# Side-chain replacements in a minibinder against citrate lyase acyl carrier protein

The target was the citrate lyase acyl carrier protein from Candidatus Moranbacteria. Its binding site was a largely helical surface, where aliphatic and aromatic side chains lay among charged and polar ones.

Target sequence: MEIIIKIKERKISTILLQNKKEVDFLNIVEEHSLSEKLLPEIDRLIRKNKLKLEDIEKVTVDSDQEDNFTTTRIAKSVANAWNWNLKNKE

The binder, a 67-residue miniprotein, met this surface with two helices joined by a loop.

Starting sequence: SELEILIKATETDIINVGEMVQRFVDELKREGEDGAASFYDQVRTRAVKQLKAYKARVEAALAAANS

Folding the sequences together gives this model.
Amino acid sequence: MEIIIKIKERKISTILLQNKKEVDFLNIVEEHSLSEKLLPEIDRLIRKNKLKLEDIEKVTVDSDQEDNFTTTRIAKSVANAWNWNLKNKE
Amino acid sequence: SELEILIKATETDIINVGEMVQRFVDELKREGEDGAASFYDQVRTRAVKQLKAYKARVEAALAAANS
């Protein structure tokens, strides 16, 4: 199971993938709530699908905005931190 | 300047990620989800560290531009 944080046209979605196929998603926020709501919304997506955190193999970011944009930077920081913790949770 | 704007935006992001995610972690602990709370707290801590490093890099660029 993988999660994509998708940033497109000022919309933010968390998308759950199974075998590279989208099986569910949640829309997060219009604009300035990402830093607050990203992790709760990912957790909600996981719980909605009756999954455990260990079922998530990686988190990635798909953004139509450059890295100097605040939303993209927050999403990438969270995704990198998530993936780092997965690798170091042995 | 654009660099100053980025610095202030990043400061706000650090506060929001640090404080608001901490509240979420505390709620998980009250729900008995201690493993999840620990994982998300580690994600929060590392994400804040990355944002602080970014801010420091932008501050150095601003200082270089002004020297």
């Amino acid at each position: 199971m993988e999660i994509i944080i998708k940033i497109k046209e000022r919309k933010i979605s968390t998308i759950l993938l199974q075998n590279k196929k989208e099986v569910d998603f949640l829309n997060i926020v219009e604009e300035h709530s990402l830093s607050e709501k990203l992790l709760p919304e990912i957790d909600r997506l996981i719980r909605k699908n009756k999954l455990k955190l260990e079922d998530i193999e990686k988190v990635t970011v798909d953004s139509d905005q450059e890295d100097n944009f605040t939303t993209t930077r927050i999403a990438k920081s969270v995704a990198n931190a998530w993936n780092w913790n997965l690798k170091n949770k042995e | 300047s654009e660099l100053e704007i980025l610095i202030k935006a990043t400061e706000t992001d650090i506060i929001n990620v640090g404080e608001m995610v901490q509240r979420f972690v505390d709620e998980l602990k009250r729900e008995g989800e201690d493993g999840a709370a620990s994982f998300y707290d580690q994600v929060r801590t590392r994400a804040v560290k990355q944002l602080k490093a970014y801010k420091a890099r932008v501050e150095a660029a601003l200082a270089a531009a002004n020297s």

Each round made one replacement in the parent, meaning the best design up to that point. All structures and outcomes were computed predictions, and none was measured experimentally.

## The second helix and the adjoining loop

Round 1 introduced Y40R, which gave a far poorer predicted binder. In the parent, Tyr40 of the second helix lay against target Leu39, Asp43, Leu53 and Trp82 and formed a hydrogen bond with Asp43. The variant could not be placed reliably on the target, so its contacts were unknown. A flexible, charged arginine was probably a poor substitute for an aromatic ring in this mostly hydrophobic setting.

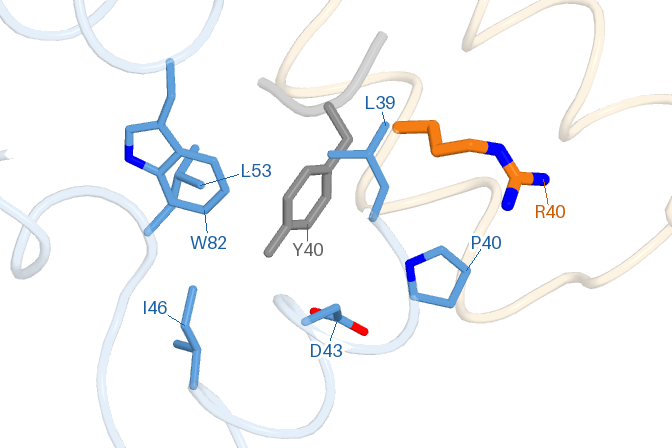
Y40R beside target Leu39, Pro40, Asp43, Ile46, Leu53 and Trp82, with the old side chain in gray, the new one in orange and target residues in blue. Throughout, dashed lines are the polar contacts of just the one model drawn; the text counts only contacts that most of the models share.

In round 2, E31D left predicted binding about the same and was not kept. Binder Glu31, at the end of the first helix, had formed a salt bridge with target Arg47, whereas the shorter aspartate made no lasting contact. Glu33 in the binder's loop paired with Arg47 instead, which may have offset the loss.

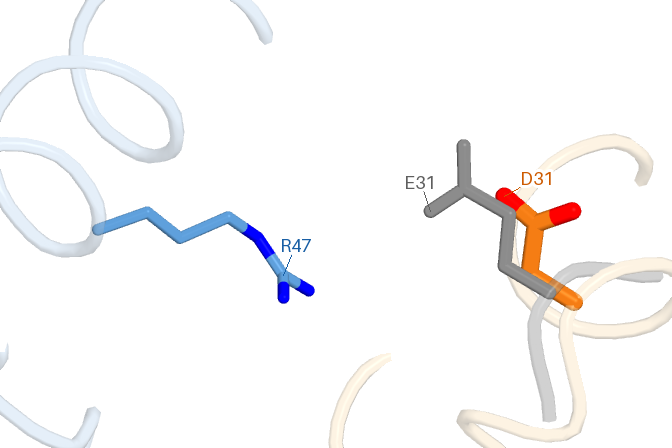
E31D shown with target Arg47.

Q42H, in round 3, was expected to be neutral. Glutamine and histidine alike only grazed target Asn85 from this second-helix position. Binder Gln50 gained a hydrogen bond to the backbone of target Ser77, without evident benefit, and the parent was retained.

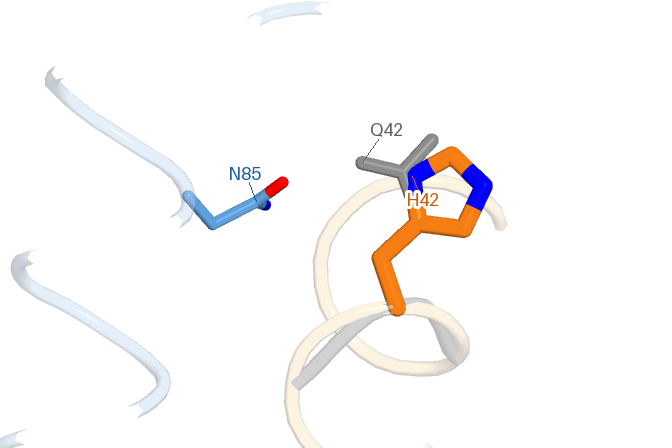
Q42H shown with target Asn85.

Round 4 tested R46K and produced a comparable predicted binder. Lysine preserved the arginine's contacts from the second helix to target Ala81 and Trp84, and added a hydrogen bond to Asn85. Either long, basic side chain appeared able to cover this patch, and Arg46 stayed.

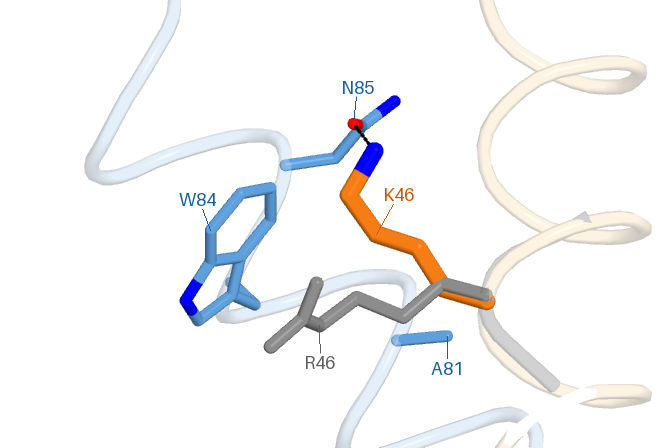
R46K near target Ala81, Trp84 and Asn85.

## Around target Leu39 and Asn85

In round 5, V21I yielded a far better predicted binder, which became the parent. Both side chains reached from the first helix to target Leu39, but the extra carbon of isoleucine may have filled the space more completely. Other contacts shifted too: binder Leu6 met target Asn68, binder Met20 met target Ser35, and binder Val17 moved from target Ser35 to Ile74. Binder Glu31 lost its salt bridge to target Arg47, and binder Val43 parted from target Ala81. The gain may therefore have reflected both local fit and an altered seating of the helices.

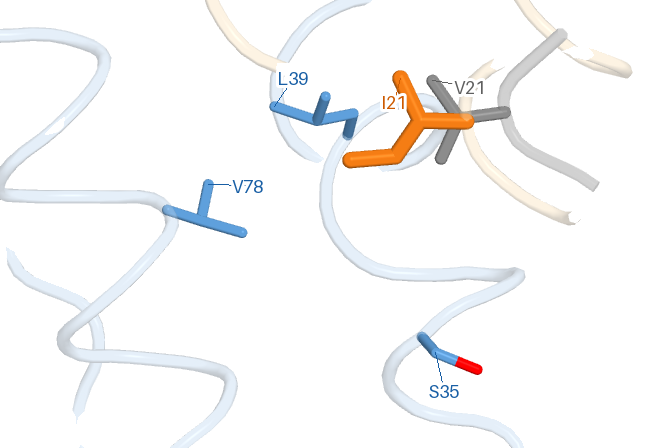
V21I among target Ser35, Leu39 and Val78.

Q42R, the replacement in round 6, was expected to help and was carried forward with Ile21. Where the binder's glutamine had only brushed target Asn85, Arg42 formed a hydrogen bond with it through backbone atoms. The arginine side chain may thus have acted indirectly, by favoring a suitable local geometry.

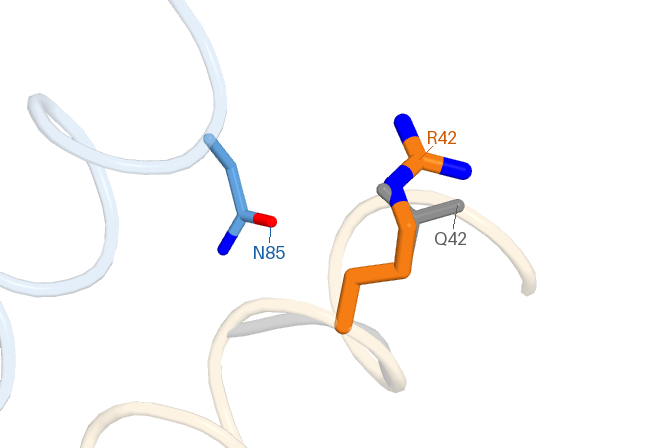
Q42R beside target Asn85.

## Around target Arg73 and Arg47

Round 7 made D13N, and the result was a poorer predicted binder. Asp13, on the binder's first helix, had formed a salt bridge with target Arg73 and rested against Ile74. Asparagine, similar in size but neutral, kept only the Ile74 contact, which suggested that the charge mattered. Binder Arg57 also came close to the like charge of target Arg73, and a new contact between binder Ala47 and target Val78 evidently did not compensate.

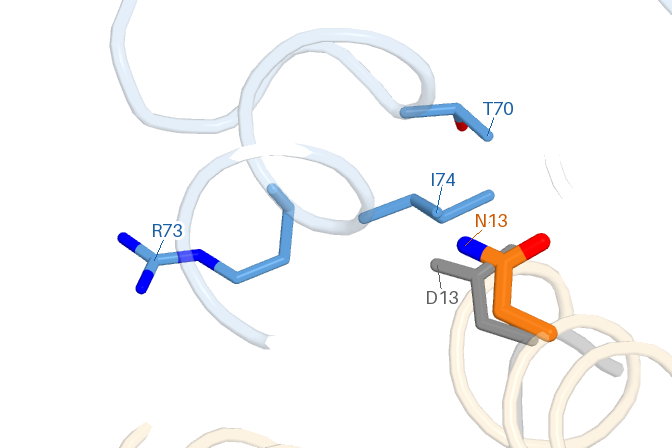
D13N with target Thr70, Arg73 and Ile74.

E33Y made no appreciable difference to predicted binding in round 8. The salt bridge from the binder's loop to target Arg47 gave way to a tyrosine lying against the same residue. Aromatic rings can associate favorably with arginine, so one interaction may have stood in for the other. The parent kept Glu33.

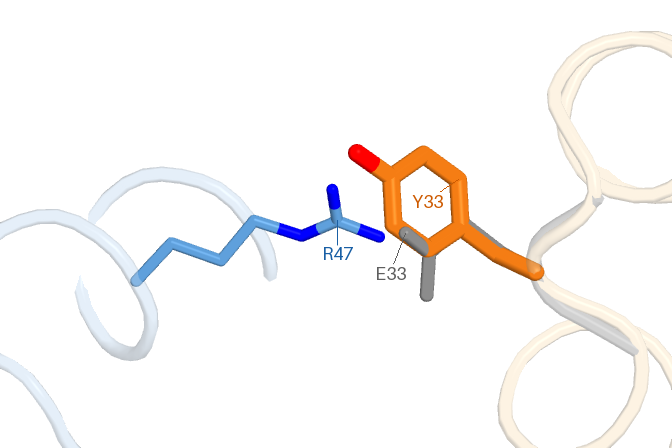
E33Y beside target Arg47.

In round 9, D13Y was expected to hurt severely. Tyrosine touched target Thr70 and Ile74 but could not replace the salt bridge to Arg73, and binder Gln50 lost contact with target Asn80. The penalty exceeded that of asparagine, perhaps because a bulky ring compounded the loss of charge.

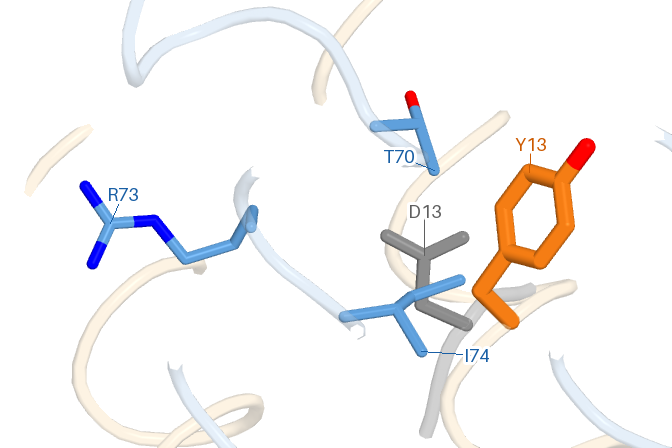
D13Y near target Thr70, Arg73 and Ile74.

Round 10 introduced L51D, giving a much poorer predicted binder. Leu51, on the binder's second helix, had lain against target Arg73 and Ser77, while aspartate held no consistent contact despite the nearby positive charge. Binder Leu6, Asp13 and Met20 also separated from target Asn68, Ile74 and Glu36, respectively, although binder Val43 regained target Ala81. The position appeared to need nonpolar packing more than a charge partner for the arginine.

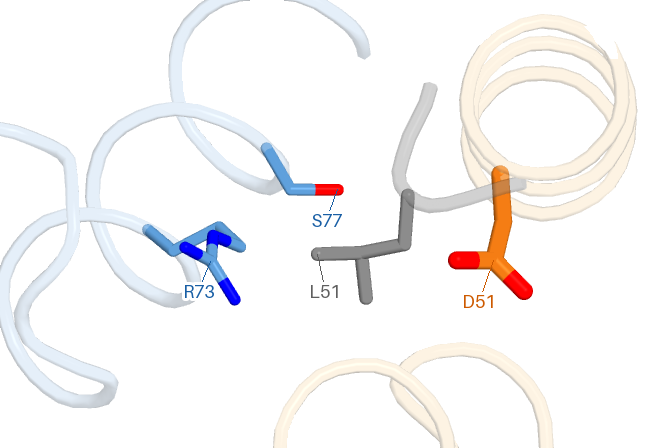
L51D with target Arg73 and Ser77.

With L51W, round 11 also produced a far poorer predicted binder. Tryptophan maintained the contacts with target Arg73 and Ser77 and added a hydrogen bond to Ser77. However, binder Leu6, Asp13 and Val43 lost their respective contacts with target Asn68, Ile74 and Leu39. The large indole may have gained its local fit by displacing other parts of the interface, and Leu51 was retained.

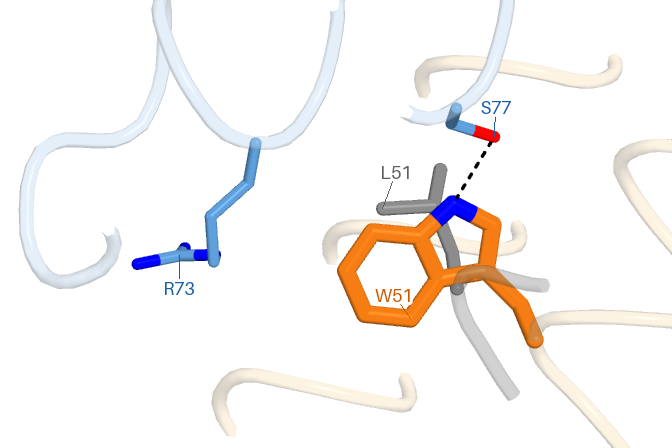
L51W beside target Arg73 and Ser77.

## The hydrophobic center

I21L, in round 12, was expected to hurt. Leucine touched target Leu39 just as the binder's isoleucine had, so the contacts did not explain the difference. Because the two residues are isomers, side-chain shape was a more plausible cause than size.

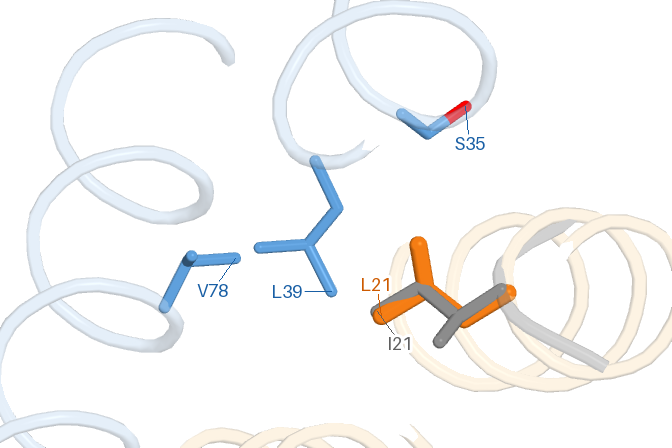
I21L among target Ser35, Leu39 and Val78.

In round 13, F24D made the design a much poorer predicted binder. The ring of Phe24, on the binder's first helix, had covered target Leu39, Pro40 and Asp43, whereas aspartate scarcely reached Pro40. Binder Val43 picked up target Ala81 and Trp82, but binder Glu33 and Gln50 lost hold of target Arg47 and Asn80, respectively. Removing a broad nonpolar surface was probably costly, as was placing an acid near target Asp43.

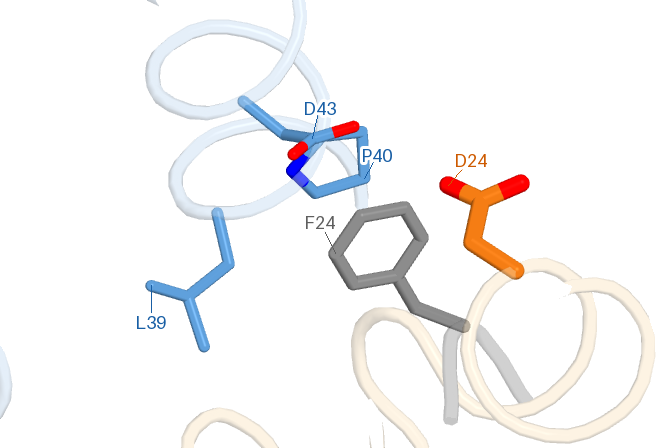
F24D with target Leu39, Pro40 and Asp43.

Round 14 tested V43N, which was expected to hurt and was set aside. This second-helix residue exchanged a hydrophobic contact with target Leu39 for a hydrogen bond to Asn85. Contacts were rearranged elsewhere: binder Met20 moved from target Glu36 to Ile74, for example, and binder Leu6 left target Asn68. The polar bond apparently did not repay the lost packing.

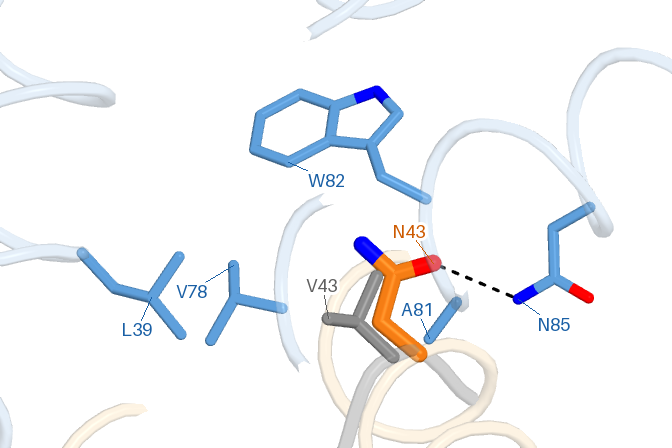
V43N among target Leu39, Val78, Ala81, Trp82 and Asn85.

## The polar margins

D13E gave an essentially equivalent predicted binder in round 15. Glutamate kept the salt bridge to target Arg73 and the contact with Ile74, and also reached Thr70 with a hydrogen bond. Taken with the asparagine and tyrosine variants, this suggested that negative charge mattered more here than exact length. Asp13 remained in the parent.

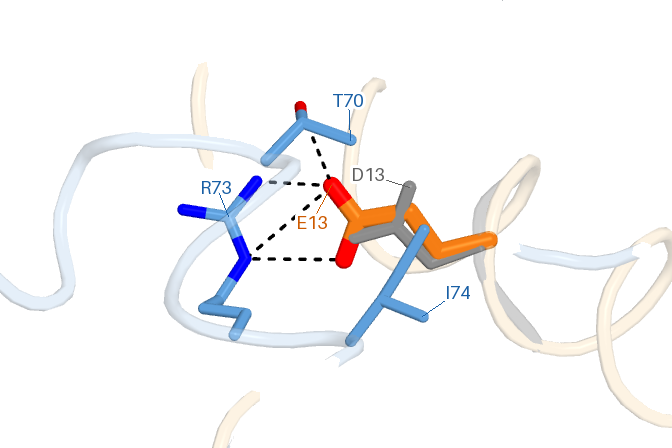
D13E beside target Thr70, Arg73 and Ile74.

In round 16, R42Y resulted in a poorer predicted binder. Tyrosine made only glancing contact with target Asn85, as glutamine and histidine had, and the backbone hydrogen bond at this position disappeared. Binder Phe39 gained such a bond to Asn85 and binder Ala47 met target Val78, while binder Gln50 lost target Asn80. A bond to Asn85 from another position thus seemed insufficient, and Arg42 was kept.

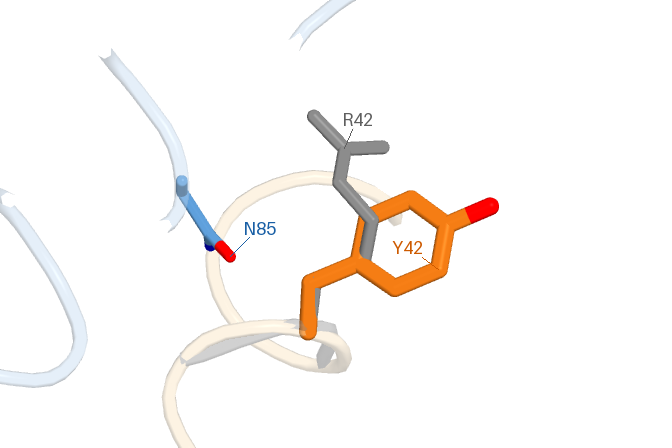
R42Y shown with target Asn85.

M20D, in round 17, was expected to help and was adopted. Met20, on the binder's first helix, had rested against target Ser35 and Glu36. Aspartate preserved those contacts and added hydrogen bonds to Ser35 and to the backbone of Glu36. A short carboxylate readily accepts bonds from hydroxyl and backbone amide groups, which probably outweighed any repulsion from the glutamate side chain.

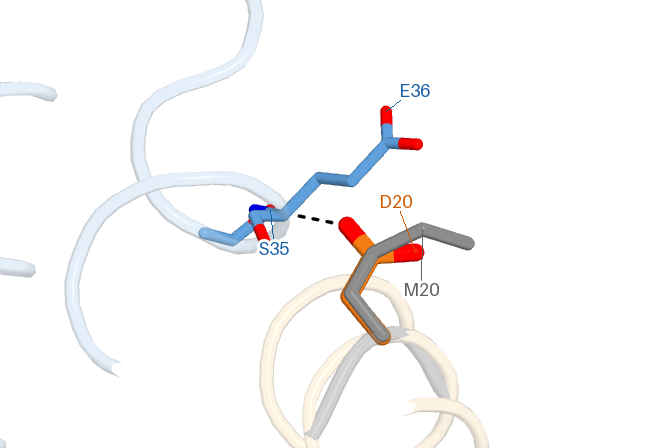
M20D with target Ser35 and Glu36.

## The interface as a whole

The best design combined V21I, Q42R and M20D. It was a far better predicted binder than the starting design, and its interface was modelled with confidence.

Final sequence: SELEILIKATETDIINVGEDIQRFVDELKREGEDGAASFYDRVRTRAVKQLKAYKARVEAALAAANS

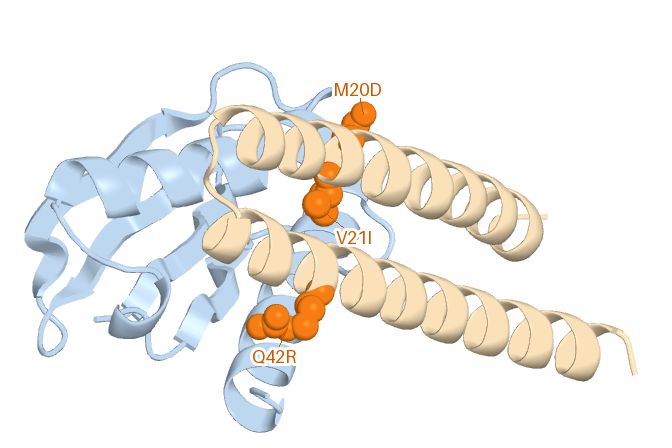
The whole final complex, with the target in pale blue, the binder in pale orange and side chains that differ from the start as orange spheres.

The predictions favored a hydrophobic center around target Leu39, with aromatic rings at binder positions 24 and 40, isoleucine over valine or leucine at 21, and valine over asparagine at 43. Binder Phe39 extended this surface across target Leu53, Trp82 and Leu86, although it was never varied. Against target Arg73 and Ser77, a medium-sized nonpolar leucine was preferred at binder position 51.

At the margins, the predictions favored an acid at binder position 13 for target Arg73, aspartate at 20 for target Ser35 and the Glu36 backbone, and arginine at 42 beside target Asn85. Binder positions 31, 33 and 46 tolerated the replacements tried. The changes to avoid, by these predictions, were putting charged or polar residues into the hydrophobic center, removing the charge at 13, and placing either an acid or a bulky ring at 51.